# Mutational analysis of a nanobody against a WYL domain-containing protein

The target is a WYL domain-containing protein from Sphingomonadaceae.

Target sequence: MLFPMSEPRKILSLQPSTKTPEEREAEALALLTLAIGRKQCVRWTYNEVDMEAAPQAVYLKKESLYCDAVVTHRNGVKSKELKLGSFRLSGLKGIKLSENGSELWPDIQLSDGRYGVIIAAWGQT

Starting nanobody, numbered sequentially along the chain: QVQLVESGGGSVQAGGSLRLSCAASGKLSGVRNLGWFRQAPGKEREGVAALQPVLGRTYYADSVKGRFTVSLDNAKNTVYLQMNSLKPEDTALYYCAAHKRYLERPLDPEKYNYWGQGTQVTVSA

All structures and outcomes described here are computed, not measured, and real binding may differ.

1. The first step mutates binder Tyr102 to Phe in CDR3, and the design ranks worse than the start. The ring still rests against target Glu25, Leu60 and Leu65, but the hydrogen bond to Glu25 disappears, as do the backbone hydrogen bond with Glu63 and the packing on Glu63 and Ser64. In this pose, the tyrosine hydroxyl probably helps to anchor the loop.

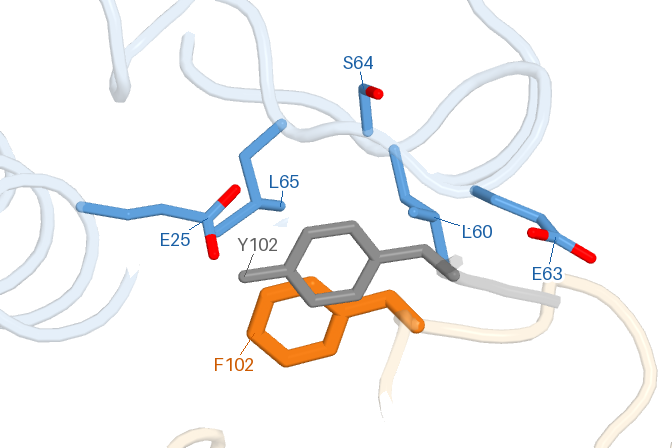
Tyr102 to Phe near target Glu25, Leu60, Glu63 and Leu65, with the old side chain gray, the new one orange and target residues blue. Only one of the repeated predictions is pictured each time, with dashes for its possible hydrogen bonds; the text follows the consensus of the predictions, so the two can differ.

2. Mutating binder Glu104 to His, also in CDR3, makes predicted affinity fall sharply. The glutamate lies against target Leu60 and Val117 and hydrogen-bonds to the backbone of Lys62. Histidine may be unable to reproduce that bond, although the variant cannot be placed reliably enough to tell.

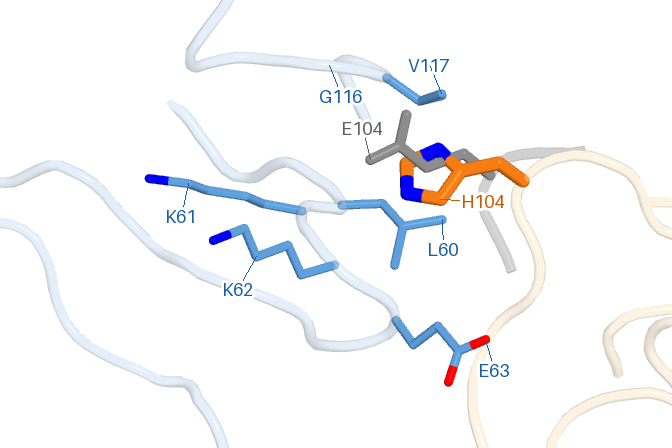
Glu104 to His near target Leu60, Lys62 and Val117.

3. With binder His99 to Ala, Tyr102 to Thr and Glu104 to Tyr together, the design ranks far worse. The original CDR3 residues form hydrogen bonds with target Glu25, Lys62 and Glu63, and no dependable pose emerges once they are replaced. Disruption of this polar network is a plausible cause, but no single mutation can be blamed.

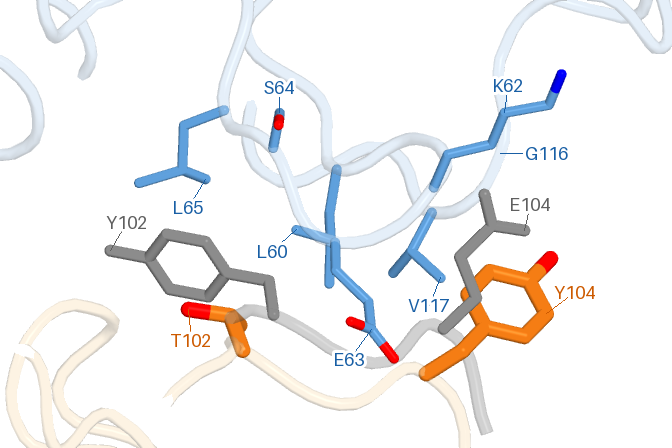
Tyr102 to Thr and Glu104 to Tyr near target Leu60, Lys62, Glu63 and Val117.

4. Binder Arg32 to Met, in CDR1, ranks worse. Arginine packs against target Glu22 and forms a salt bridge with Glu25, whereas the neutral methionine settles on Ala26 and Leu29. The pose shifts, and binder His99 and Arg101 lose contacts with target Glu63. The gains, including a hydrogen bond from binder Ser29 to target Glu23, apparently do not repay these losses.

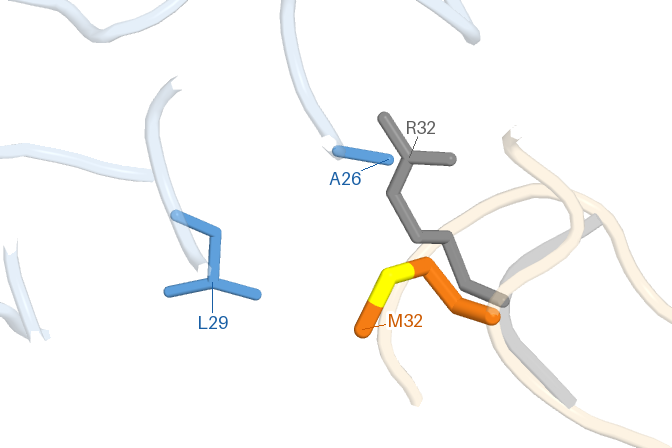
Arg32 to Met near target Ala26 and Leu29, with the old binder laid onto the new pose.

5. The mutation of binder Arg57 to Leu, in CDR2, brings a steep fall in predicted affinity. Arginine only grazes target Val117, Ile118 and Ile119, yet the leucine variant has no convincing placement. Such light contacts do not explain so large an effect.

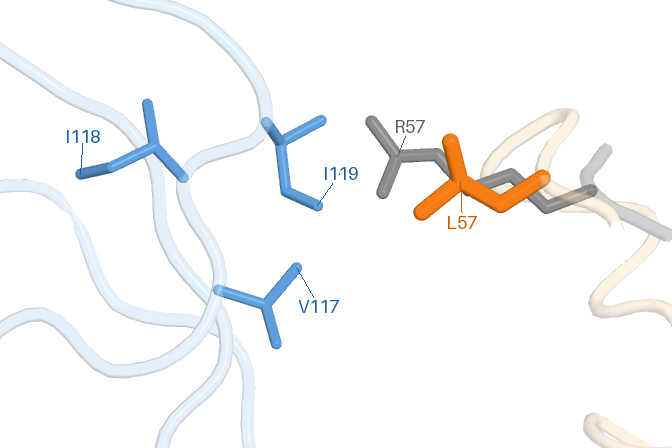
Arg57 to Leu near target Val117, Ile118 and Ile119.

6. Combining binder Ser29 to Met, Val54 to Leu and Arg57 to Lys gives a design that ranks far worse, so the start remains the running best. Beforehand, Ser29 in CDR1 brushes target Glu22, Val54 in CDR2 rests on target Ala26, and Arg57 skims the target around Ile118. The new pose is uncertain, and the individual effects cannot be separated.

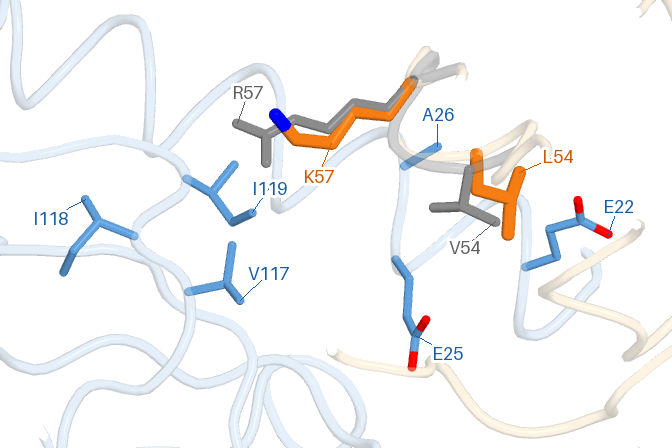
Val54 to Leu and Arg57 to Lys near target Ala26, Val117 and Ile119, with the variant laid onto the earlier pose.

7. Combining binder Arg32 to Met, Tyr102 to Phe and Glu104 to His gives a design that ranks better and becomes the running best. In a shifted pose, Met32 meets target Glu25, Ala26 and Leu65, Phe102 lies against target Leu29, Leu65 and Ile119, and His104 touches target Val117. The salt bridge and hydrogen bonds of the replaced residues are gone, while binder Ser29 gains a hydrogen bond to target Glu23. Each mutation ranks worse or far worse alone, so the benefit depends on their combination. Together they seem to favor a more hydrophobic arrangement that can do without the original polar anchors.

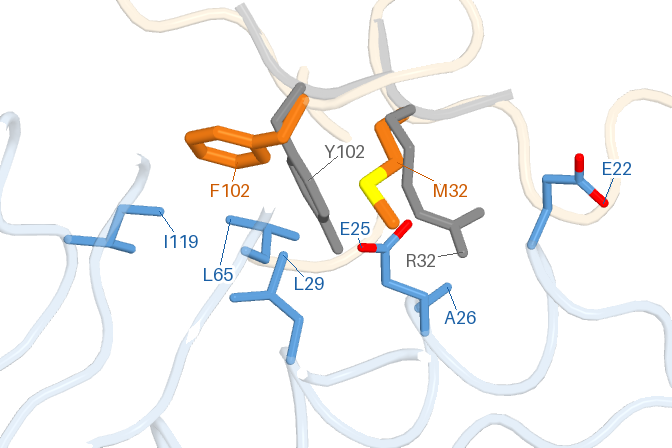
Tyr102 to Phe and Arg32 to Met near target Glu25, Ala26, Leu29, Leu65 and Ile119, with the old binder laid onto the new pose.

8. With binder Val54 to Tyr, predicted affinity rises, and the mutation is carried forward. Valine contacts Ala26, Leu29 and Ala30 on the target helix, whereas tyrosine covers Ala26, Glu27 and Ala30. The small alanines probably leave a shallow surface that suits a broad ring. Binder Phe102 also reaches target Leu60, although binder Met32 leaves target Leu65.

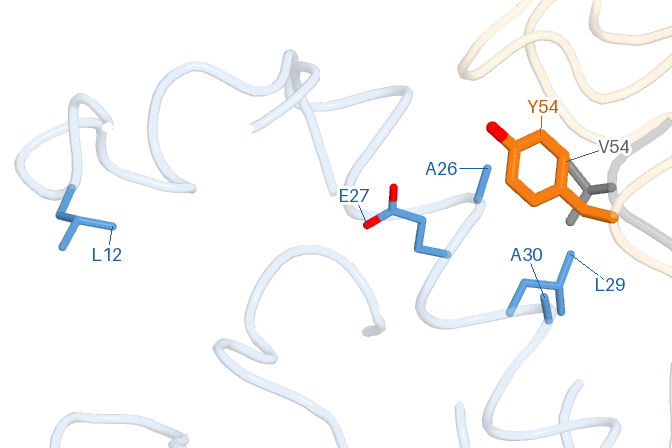
Val54 to Tyr near target Ala26, Glu27, Leu29 and Ala30.

9. This step joins binder Ser29 to Gly, Tyr54 to Ile and Phe102 to Tyr, and it ranks far worse than the running best. Gly29 gives up the hydrogen bond and packing with target Glu23, and Ile54 keeps only target Ala30. Tyr102 retains the ring's contacts and adds target Leu29, but brings a hydroxyl into nonpolar surroundings. Any of these changes could contribute.

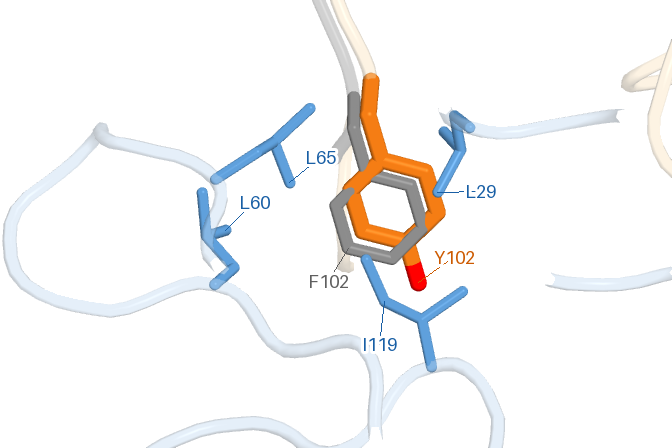
Phe102 to Tyr near target Leu29, Leu60, Leu65 and Ile119.

10. Binder Tyr54 to Thr causes a large fall in predicted affinity. Threonine touches target Ala26, Leu29 and Ala30, as valine does, and misses Glu27. Binder Arg101 loses a hydrogen bond to the backbone of target Glu63, while binder Lys27 gains a salt bridge with target Glu23. A short, polar side chain probably covers the helix less well than the ring.

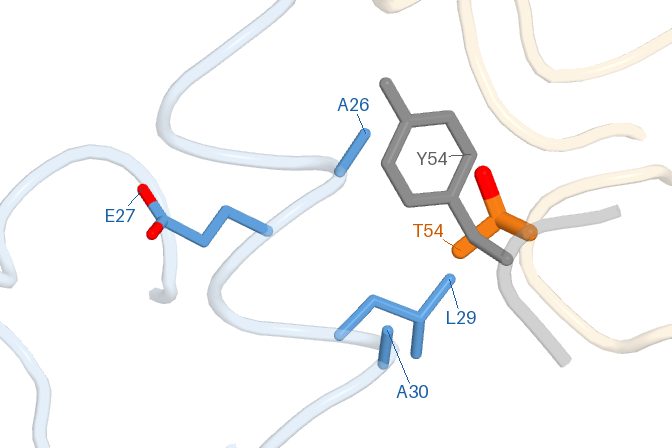
Tyr54 to Thr near target Ala26, Glu27, Leu29 and Ala30.

11. Mutating binder Tyr54 to Met yields a design that ranks worse. Methionine reaches the same target residues as tyrosine, namely Ala26, Glu27 and Ala30. Nearby, target Glu23 gains a salt bridge with binder Lys27 but loses its packing with binder Ser29. Reach alone seems insufficient, perhaps because a flexible chain lacks the ring's rigid, flat face.

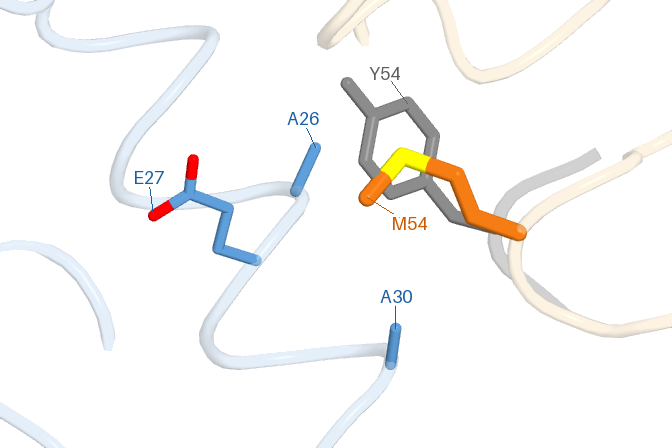
Tyr54 to Met near target Ala26, Glu27 and Ala30.

12. With binder Gly30 to Arg, in CDR1, predicted affinity falls. Glycine makes only glancing contact with target Glu22, Glu23 and Ala26. Arginine packs against Glu23 without forming a salt bridge, and binder Ser29 loses its hold on that residue. Binder Arg101 also loses its bond to the backbone of target Glu63. Although its charge complements this acidic patch, arginine appears to displace more useful interactions.

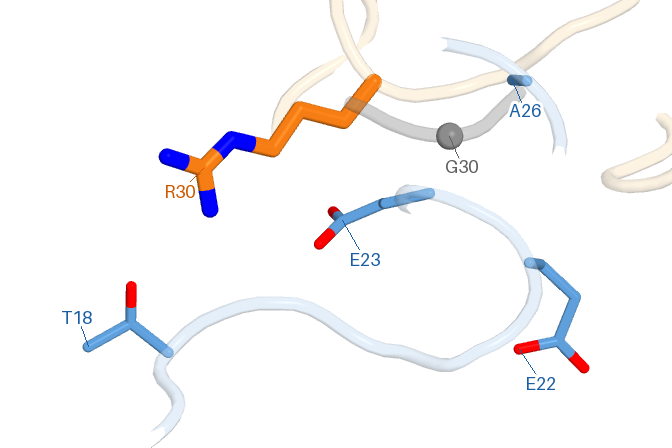
Gly30 to Arg near target Thr18, Glu22, Glu23 and Ala26.

13. Binder Leu55 to Tyr, in CDR2, ranks far worse. Leucine sits among target Leu29, Thr33 and Ile119, where helix and strand meet, and the tyrosine variant finds no trustworthy pose. The site may be too tight for a large ring with a polar tip.

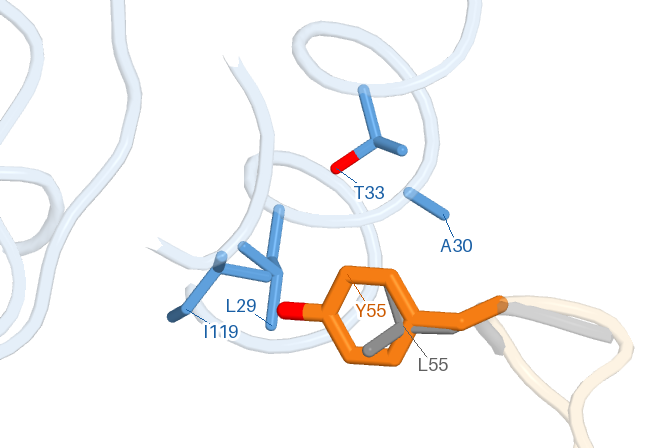
Leu55 to Tyr near target Leu29, Thr33 and Ile119, with the variant laid onto the earlier pose.

14. Binder Leu55 to Val ranks better and joins the running best. Valine keeps target Leu29 and Thr33 but no longer reaches Ile119. Binder Met32 trades target Leu29 for Leu65, and binder Arg101 loses its polar links to target Glu25 and Glu63. The contacts alone do not account for the gain, though a compact side chain may sit more easily against the helix.

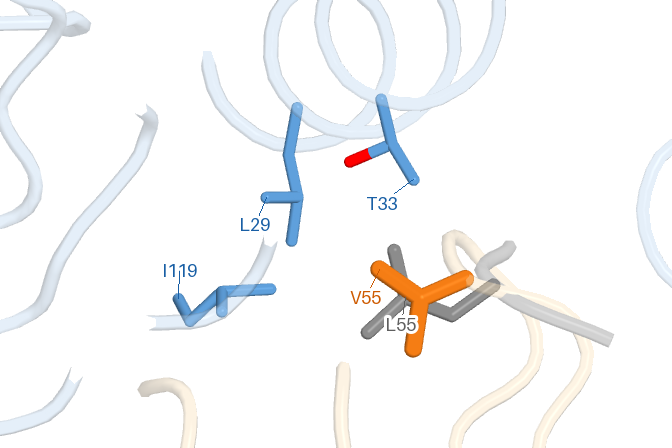
Leu55 to Val near target Leu29, Thr33 and Ile119.

15. When binder Tyr54 to Ile is made alone, predicted affinity falls sharply. Tyrosine now lies on target Ala26 and Ala30, and isoleucine keeps both and adds Leu29. Further contacts appear, including a salt bridge from binder Lys111 to target Glu63, so lost partners do not explain the result. As with valine and threonine, a short branched side chain may simply fit this surface less well.

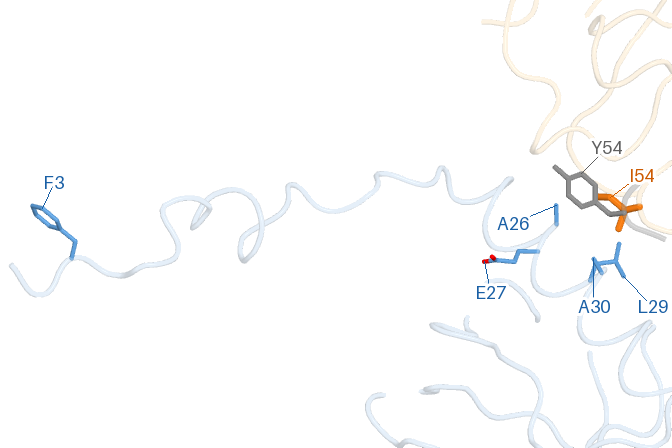
Tyr54 to Ile near target Ala26, Glu27, Leu29 and Ala30.

16. Binder Met32 to Leu leaves the ranking essentially unchanged, and the running best keeps methionine. Methionine contacts target Glu25, Ala26 and Leu65, whereas leucine meets Ala26 and Leu29 in a shifted pose. The site seems to accept either hydrophobic shape.

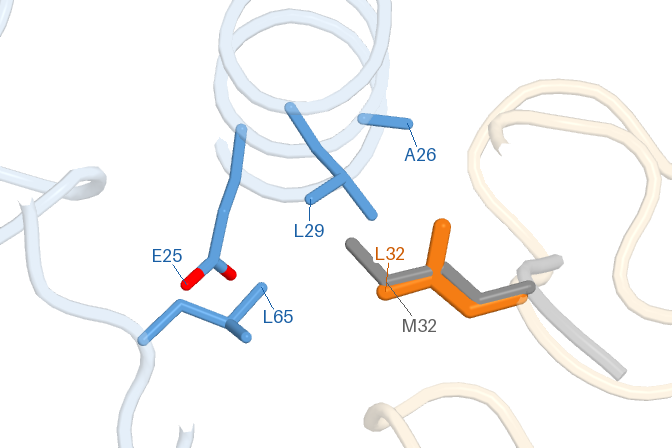
Met32 to Leu near target Glu25, Ala26, Leu29 and Leu65.

The best design overall comes from step 14 and ranks far better than the start. It carries Arg32 to Met, Val54 to Tyr, Leu55 to Val, Tyr102 to Phe and Glu104 to His, and its interface is predicted with confidence.

Final nanobody: QVQLVESGGGSVQAGGSLRLSCAASGKLSGVMNLGWFRQAPGKEREGVAALQPYVGRTYYADSVKGRFTVSLDNAKNTVYLQMNSLKPEDTALYYCAAHKRFLHRPLDPEKYNYWGQGTQVTVSA

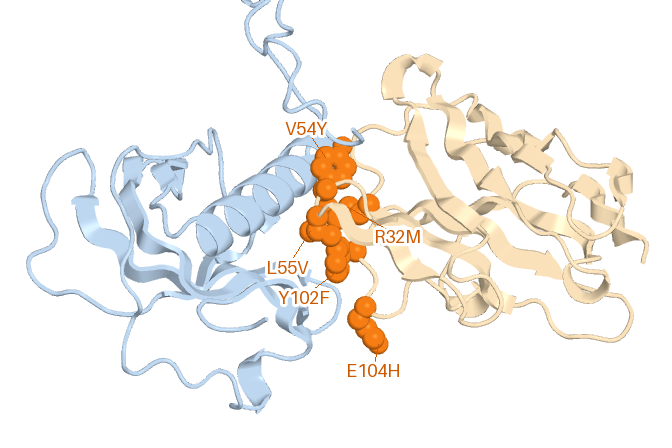
The final complex, with the target pale blue, the binder pale orange and side chains that differ from the start as orange spheres.

The predictions favor a binder that covers the target helix around Ala26, Leu29 and Ala30, together with the strand residues Leu65, Val117 and Ile119, using largely hydrophobic side chains. On the binder, this means a broad tyrosine ring at position 54, a compact valine at 55, and methionine or leucine at 32, accompanied by Phe102 and His104. Polar contacts complete the interface: binder Lys27 and Ser29 engage target Glu23, and binder Arg57 hydrogen-bonds to the backbone of target Ile119.

The predictions disfavor short branched or flexible side chains at binder position 54, tyrosine at 55, arginine at 30 and, at least in the starting design, leucine at 57. They also weigh against replacing the polar anchors at 32, 102 and 104 one at a time, since mutations that each lower predicted affinity raise it when made together.